The target is an Lrp/AsnC family leucine-responsive transcriptional regulator.

Target sequence: MDKIDIHLLKLLQANARMTISELSKELALSRPSVSERIQRLKEKGIIEEYSARVSLPAIGREISLIIQVKDLKISLKDFEARIKEKEEIIEAHRVTGDVSYFLKAAVPNMISMMTLIDDLIPFGNINTSTILSSPVPYRHVLPME

Starting minibinder sequence: NRRERRLERELRAAARYGTAREALAYAFMLAHARAERAGEARVVFEHNGARYTFDVRVDPEGGFTLDVRREN

Here is the predicted structure of the unmutated complex.
């Protein structure tokens, strides 16, 4: 991956709706050359998807949570299948150490929070922390120099 | 205090005559109210042969941490 590819990734992460024509101008490349680079980055799995990022508070999910699950009482496969069904859970990670999973969830209110916790209790011991602030909520990523 | 005593009565009633979900809601409200005053609190109740333990710690900035365990 060369410096031009890195610049292309930066541009697309800032605005995925940039046209091939706009990218061509920014990168000082022909339109076919830009198109070929994008296709290669997709084929290599470097560009995974295009999507819109939505504000959780703006759509009414005003309470954000970090949930730790430990002492799991069901299989990993069954637990993962069950949490994949829960739209409240927006990230789930299996981790090393004493905790089996770290989850991030976003819910409208404390009643919805307790409903989610009630749904998770059968699966293990649940620790829930409210997120006070998110100073780095999301960061565009490039190779480290 | 009067609010906490009311929540204690509601939790007892829900644990004995209500659903686990109702009892969990009152247990959270009670533990949180106690933790607002004392910094942290534990509430324990039993429902249909299961023992539930709620540990709440209130952060000075207004958030909290909640630990919930169920033991049969």
């Amino acid at each position: 991956m060369d410096k031009i590819d890195i610049h292309l990734l930066k541009l697309l992460q800032a605005n995925a709706r940039m046209t091939i024509s706009e990218l061509s101008k920014e990168l000082a490349l022909s339109r076919p050359s830009v198109s070929e680079r994008i296709q290669r980055l997709k084929e290599k799995g470097i560009i995974e998807e295009y999507s819109a990022r939505v504000s959780l508070p703006a759509i009414g999910r005003e309470i954000s949570l970090i949930i730790q699950v430990k002492d799991l009482k069901i299989s990993l496969k069954d637990f993962e299948a069950r949490i994949k069904e829960k739209e409240e859970i927006i990230e789930a990670h299996r981790v090393t150490g004493d905790v089996s999973y770290f989850l991030k969830a976003a819910v409208p209110n404390m009643i919805s929070m307790m409903t989610l916790i009630d749904d998770l209790i059968p699966f293990g011991n649940i620790n829930t922390s409210t997120i006070l602030s998110s100073p780095v909520p999301y960061r565009h990523v490039l190779p480290m120099e | 205090n009067r609010r906490e005593r009311r929540l204690e009565r509601e939790l007892r009633a829900a644990a004995r005559y209500g659903t686990a979900r109702e009892a969990l809601a009152y247990a959270f409200m009670l533990a949180h109210a106690r933790a607002e005053r004392a910094g942290e609190a534990r509430v324990v109740f039993e429902h249909n042969g299961a023992r539930y333990t709620f540990d709440v710690r209130v952060d000075p900035e207004g958030g909290f941490t909640l630990d919930v365990r169920r033991e049969n």

All structures and outcomes here are computed, not measured, with each effect judged at a predicted binding interface.

## Mutant 1: positions 21 and 24

Changing the binder's arginine 21 to glutamine and leucine 24 to tyrosine, both in helix 2, is predicted to be tolerated. Arg21 forms salt bridges with target Asp118 and Asp119, which neutral glutamine only grazes. Tyr24 lies against target Asp118 and Ile121, as leucine does. Either those salt bridges are dispensable or other shifts compensate. The starting design remains the running best.

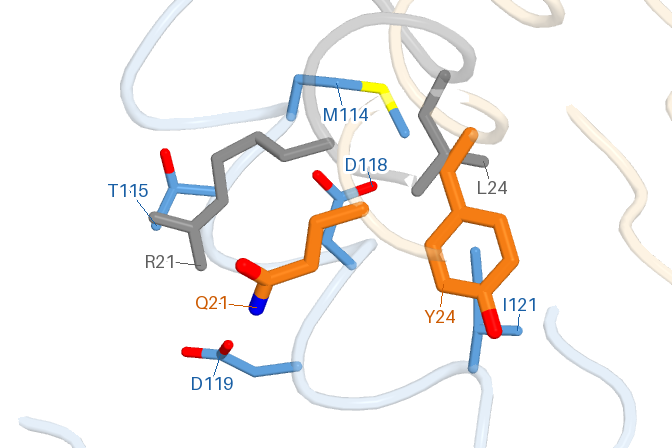
Leucine 24 to tyrosine and arginine 21 to glutamine (old side chains gray, new orange) beside target Met114, Asp118, Asp119 and Ile121 (blue). Throughout, dashed lines are the polar contacts of just the one model drawn; only those that persist from model to model count as bonds in the text.

## Mutant 2: positions 21 and 64

With arginine 21 to lysine and phenylalanine 64 to histidine, predicted affinity decreases. The mutant has no reliable placement on the target, so its contacts are unknown. Lysine keeps the positive charge, so suspicion falls more on strand 3, where polar histidine replaces a hydrophobic ring touching target Met110, Met113 and Thr130.

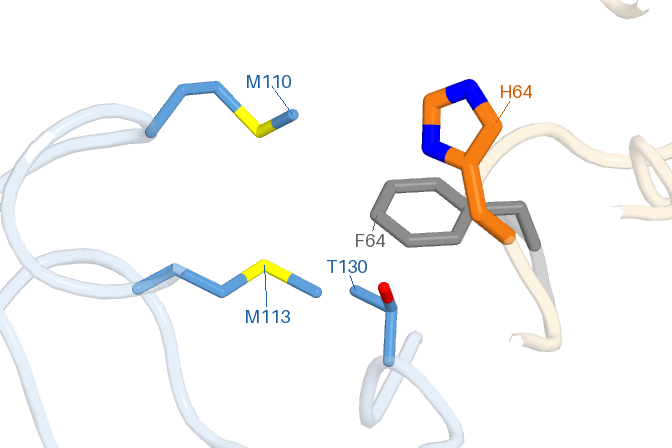
Phenylalanine 64 to histidine, with target Met110, Met113 and Thr130.

## Mutant 3: positions 28 and 70

Combining phenylalanine 28 to leucine with arginine 70 to tyrosine is predicted to be damaging. Again the bound arrangement is uncertain. Phe28 in helix 2 covers target Met110, Met113 and Met114, which smaller leucine may struggle to span. The replacement in strand 3, beside target Lys73 and Ile121, could also contribute.

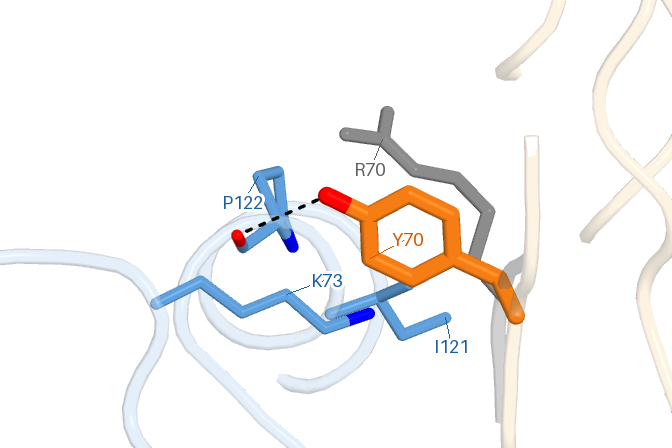
Arginine 70 to tyrosine, near target Lys73, Ile121 and Pro122.

## Mutant 4: positions 20 and 68

With alanine 20 to arginine and valine 68 to serine, predicted affinity increases greatly. Ala20 in helix 2 makes no consistent contact, whereas arginine reaches target Asp118, forming a salt bridge and a hydrogen bond to its backbone. Ser68 in strand 3 keeps valine's contact with target Ile121 and backbone pairing with Ile126, and binder Thr65 gains a hydrogen bond to target Ser129. Arginine offers the more visible explanation, but neither replacement is tested alone. Both enter the running best.

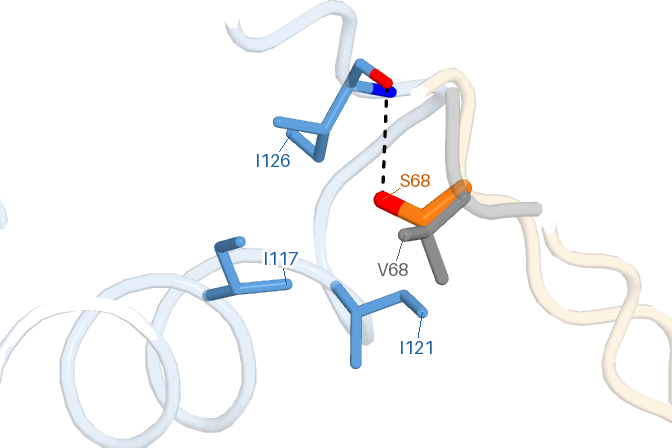
Valine 68 to serine, beside target Ile117, Ile121 and Ile126.

## Mutant 5: positions 20 and 28

Taking arginine 20 to tryptophan and phenylalanine 28 to isoleucine decreases predicted affinity. Tryptophan rests against target Asp118 and Ile121 but gives up the salt bridge and hydrogen bond. Ile28 keeps target Met114 and loses Met113. Both lost charge pairing and reduced hydrophobic coverage plausibly matter.

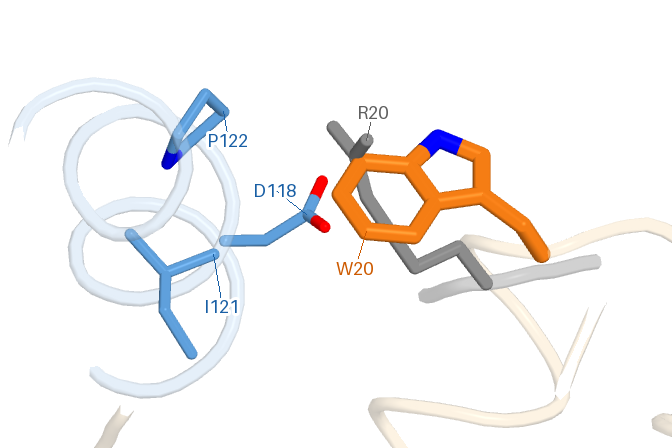
Arginine 20 to tryptophan, with target Asp118, Ile121 and Pro122.

## Mutant 6: positions 24 and 64

Leucine 24 to methionine plus phenylalanine 64 to serine is predicted to be damaging. Methionine preserves leucine's contacts. Ser64 retains the backbone hydrogen bonds to target Thr130 but cannot reach Met110 or Met113. Although binder Phe28 and His32 pick up target Met110, they apparently cannot make up for the missing ring.

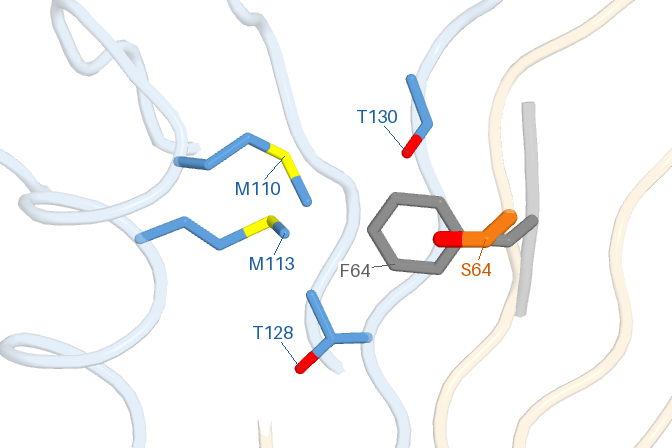
Phenylalanine 64 to serine, near target Met110, Met113, Thr128 and Thr130.

## Mutant 7: positions 62 and 64

On changing glycine 62 to tyrosine and phenylalanine 64 to tyrosine, predicted affinity decreases sharply. No trustworthy bound structure emerges. Tyr64 might push a hydroxyl among the target's methionines, while replacing Gly62, which has no regular target contact, might crowd or distort strand 3.

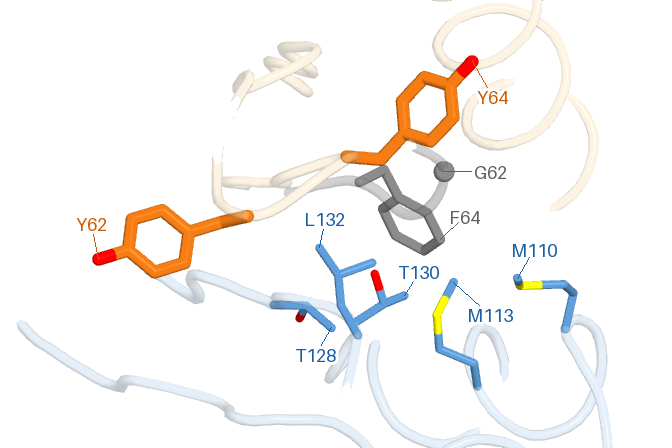
Phenylalanine 64 to tyrosine and glycine 62 to tyrosine, laid onto the earlier design's pose beside target Met110, Met113, Thr130 and Leu132.

## Mutant 8: position 65

Threonine 65 to tyrosine, on its own, is predicted to be highly damaging. This strand 3 residue trades its hydrogen bond to target Ser129 for a hydrogen bond and packing with Asn127. That exchange does not obviously explain so large a loss; the site may simply suit a small side chain.

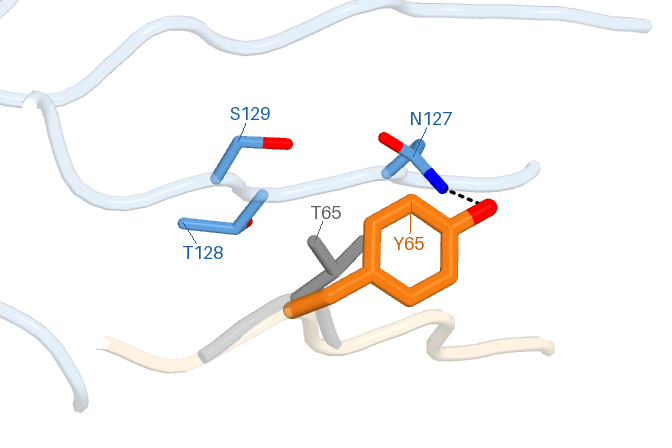
Threonine 65 to tyrosine, opposite target Asn127, Thr128 and Ser129.

## Mutant 9: positions 65 and 70

When threonine 65 to tyrosine comes with arginine 70 to glutamine, predicted affinity decreases against the running best, though less steeply than with tyrosine alone. Tyr65 behaves as before. Gln70 keeps the backbone hydrogen bond to target Lys73 and adds contact with Ile121, suggesting that an uncharged residue here recovers part of the loss.

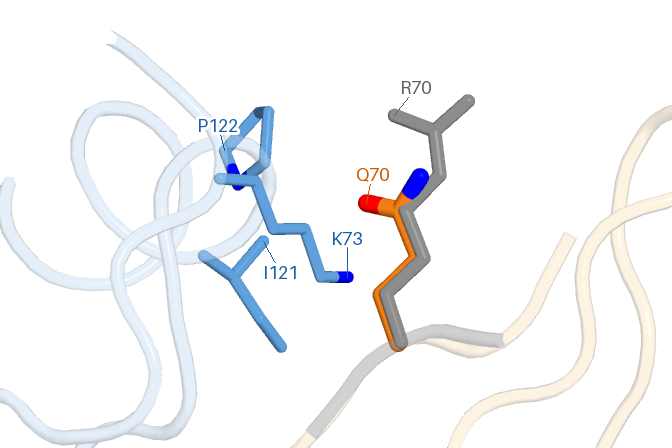
Arginine 70 to glutamine, with target Lys73, Ile121 and Pro122.

## Mutant 10: position 70

The single replacement of arginine 70 to methionine is predicted to be strongly advantageous. The backbone hydrogen bond to target Lys73 survives, and the flexible, nonpolar side chain settles against target Ile121 and Pro122. It probably helps both by covering this hydrophobic patch and by removing a positive charge near the lysine. Met70 joins the running best.

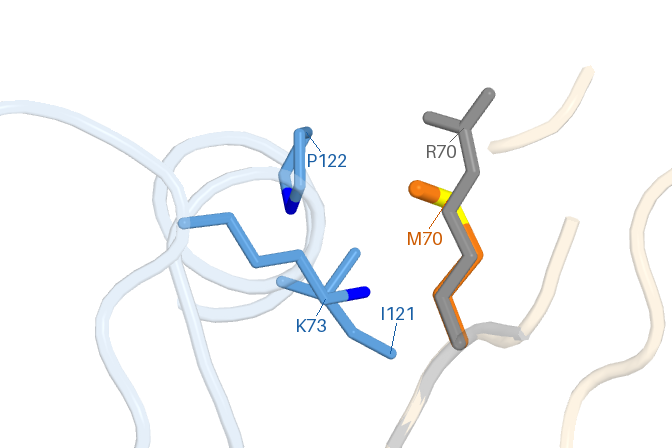
Arginine 70 to methionine, beside target Lys73, Ile121 and Pro122.

## Mutant 11: positions 9 and 38

Arginine 9 to alanine in helix 1 and alanine 38 to leucine in helix 2 leave predicted affinity essentially unchanged. Neither position consistently touches the target before or after, which fits the neutral result. Neither replacement is kept.

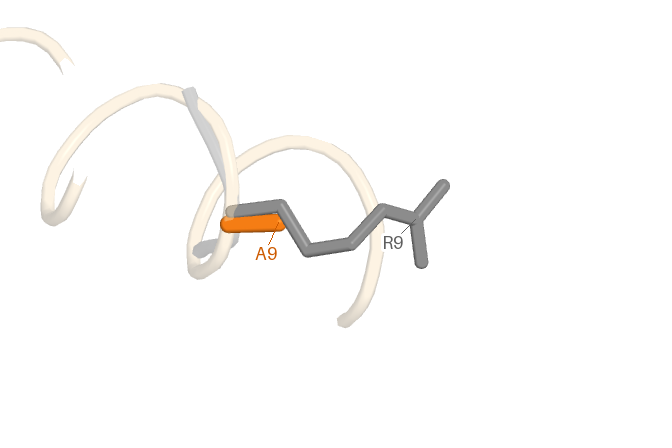
Arginine 9 to alanine, with no target residue close enough to draw.

## Mutant 12: positions 21 and 68

Pairing arginine 21 to lysine with serine 68 to tryptophan is predicted to be severely damaging. The complex is too uncertain to read contacts from. Lysine could in principle keep the salt bridge to target Asp118, so the likelier problem is bulky tryptophan where the binder's backbone pairs with target Ile126.

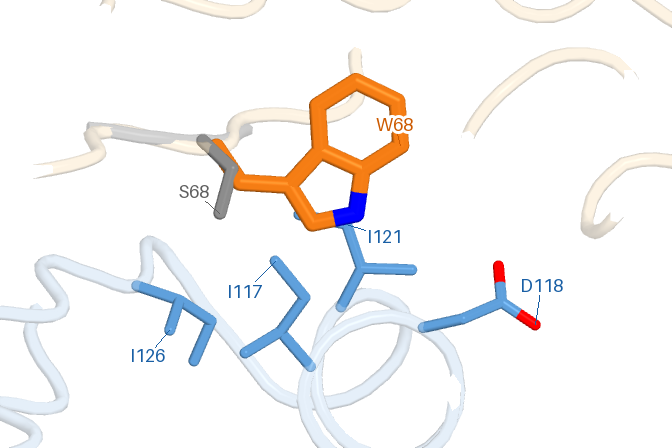
Serine 68 to tryptophan, near target Ile117, Asp118, Ile121 and Ile126.

## Mutant 13: positions 67 and 68

With aspartate 67 to serine and serine 68 to leucine, predicted affinity decreases greatly. Ser67 still hydrogen-bonds to target Asn127, and Leu68 adds contact with Ile121. However, binder Tyr52, Glu61 and Thr65 lose their interactions with target Ile121, Leu132 and Ser129, respectively. Leucine may be nudging the sheet out of position, though losing aspartate could also matter.

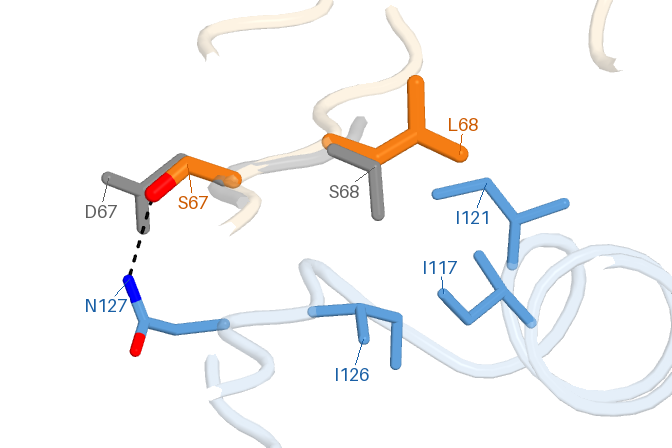
Serine 68 to leucine and aspartate 67 to serine, with target Ile117, Ile121, Ile126 and Asn127.

## Mutant 14: positions 25 and 54

Alanine 25 to tyrosine together with phenylalanine 54 to leucine is predicted to be advantageous. Ala25 in helix 2 hardly reaches target Met114, whereas the tyrosine ring covers both Met114 and Ile111. Leu54 in strand 2 largely withdraws from that methionine as binder Leu66 gains contact with it. The benefit seems to come from repacking this hydrophobic patch, with the two contributions unresolved. The running best takes both replacements.

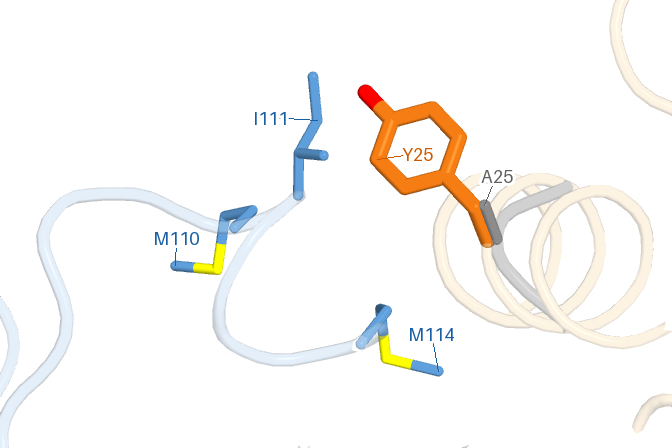
Alanine 25 to tyrosine, beside target Met110, Ile111 and Met114.

## Mutant 15: position 68

Changing only serine 68 to tyrosine makes predicted affinity decrease steeply. The ring gains contact with target Ile117 and Ile121, and backbone pairing persists, but binder Leu24 loses target Ile121 and binder Tyr25 loses target Met114. Bulk here appears to displace helix 2, a crowding effect consistent with the tryptophan and leucine mutants.

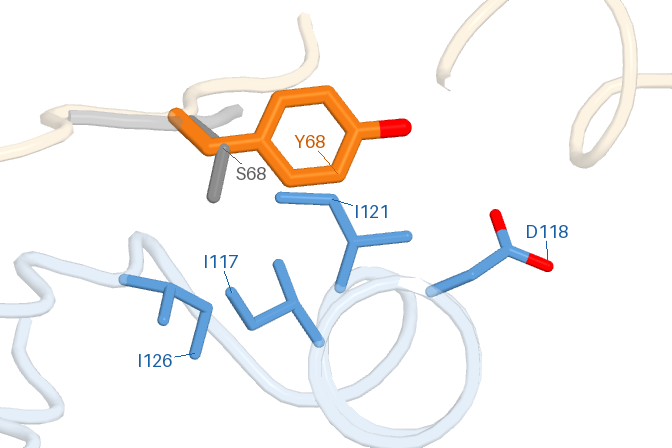
Serine 68 to tyrosine, with target Ile117, Asp118, Ile121 and Ile126.

## Mutant 16: positions 54 and 66

The combination of leucine 54 to isoleucine and leucine 66 to glutamate is predicted to be very damaging. Position 54 makes only glancing contact either way. Glu66 keeps its backbone pairing with target Thr128 but loses Met114, and binder Met70 loses target Ile121. Placing a charge against a hydrophobic surface is probably the main cost.

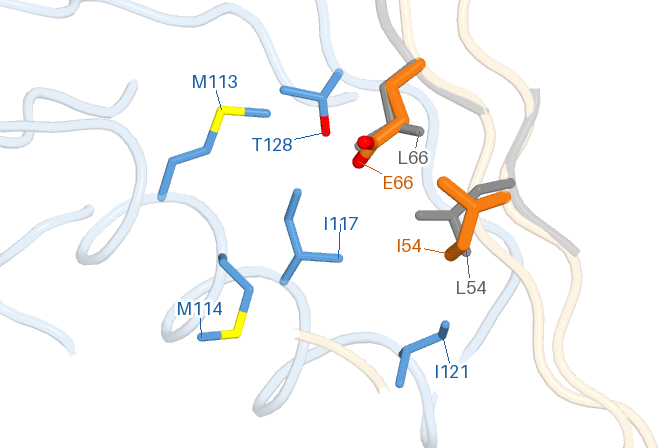
Leucine 66 to glutamate and leucine 54 to isoleucine, near target Met113, Met114, Ile117, Ile121 and Thr128.

## Mutant 17: position 65

Threonine 65 to serine is predicted to be tolerated. In the running best, threonine only brushes target Asn127, Thr128 and Ser129, and serine still skims the last two. The methyl group seems dispensable, but removing it brings no gain, so Thr65 stays.

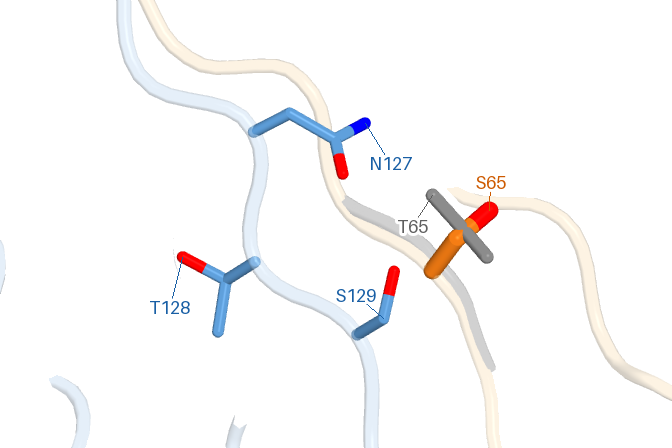
Threonine 65 to serine, opposite target Asn127, Thr128 and Ser129.

## Mutant 18: position 28

With phenylalanine 28 to tryptophan, predicted affinity holds about level. Both rings span target Met110, Met113 and Met114. Any benefit from the larger one may be offset as binder Leu66 and Met70 lose target Met114 and Ile121, respectively. Phe28 is retained.

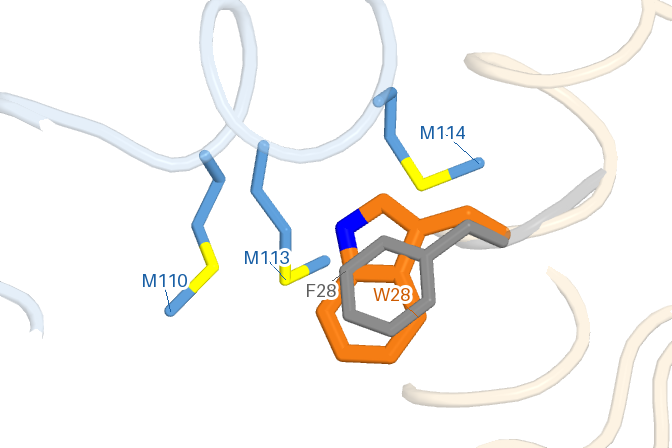
Phenylalanine 28 to tryptophan, beside target Met110, Met113 and Met114.

## What the predictions favor

The overall best is mutant 14, whose predicted affinity is far above that of the start. It carries alanine 20 to arginine, alanine 25 to tyrosine, phenylalanine 54 to leucine, valine 68 to serine and arginine 70 to methionine.

Final sequence: NRRERRLERELRAAARYGTRREALYYAFMLAHARAERAGEARVVFEHNGARYTLDVRVDPEGGFTLDSRMEN

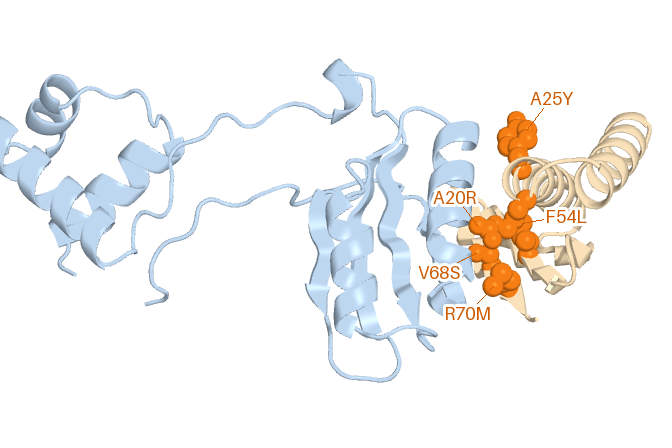
The final complex, with the target pale blue, the binder pale orange and side chains that differ from the start as orange spheres.

The predictions favor a binder that pairs a strand with the target's strand while covering the neighboring helix. Binder positions 64, 66 and 68 supply backbone hydrogen bonds to target Thr130, Thr128 and Ile126. Aromatic rings at 25, 28 and 64, with leucine at 66, cover the target's methionine-rich patch. Arginine at 20 complements target Asp118, while nonpolar Leu24 and Met70 meet target Ile121, with the methionine extending to Pro122.

Positions 65 and 68 fare best with small side chains. The predictions argue against bulk at either one, even when it adds contacts. Less certainly, because those replacements come in pairs, they also disfavor a charge at 66, a more polar residue at 64 and loss of the ring at 28.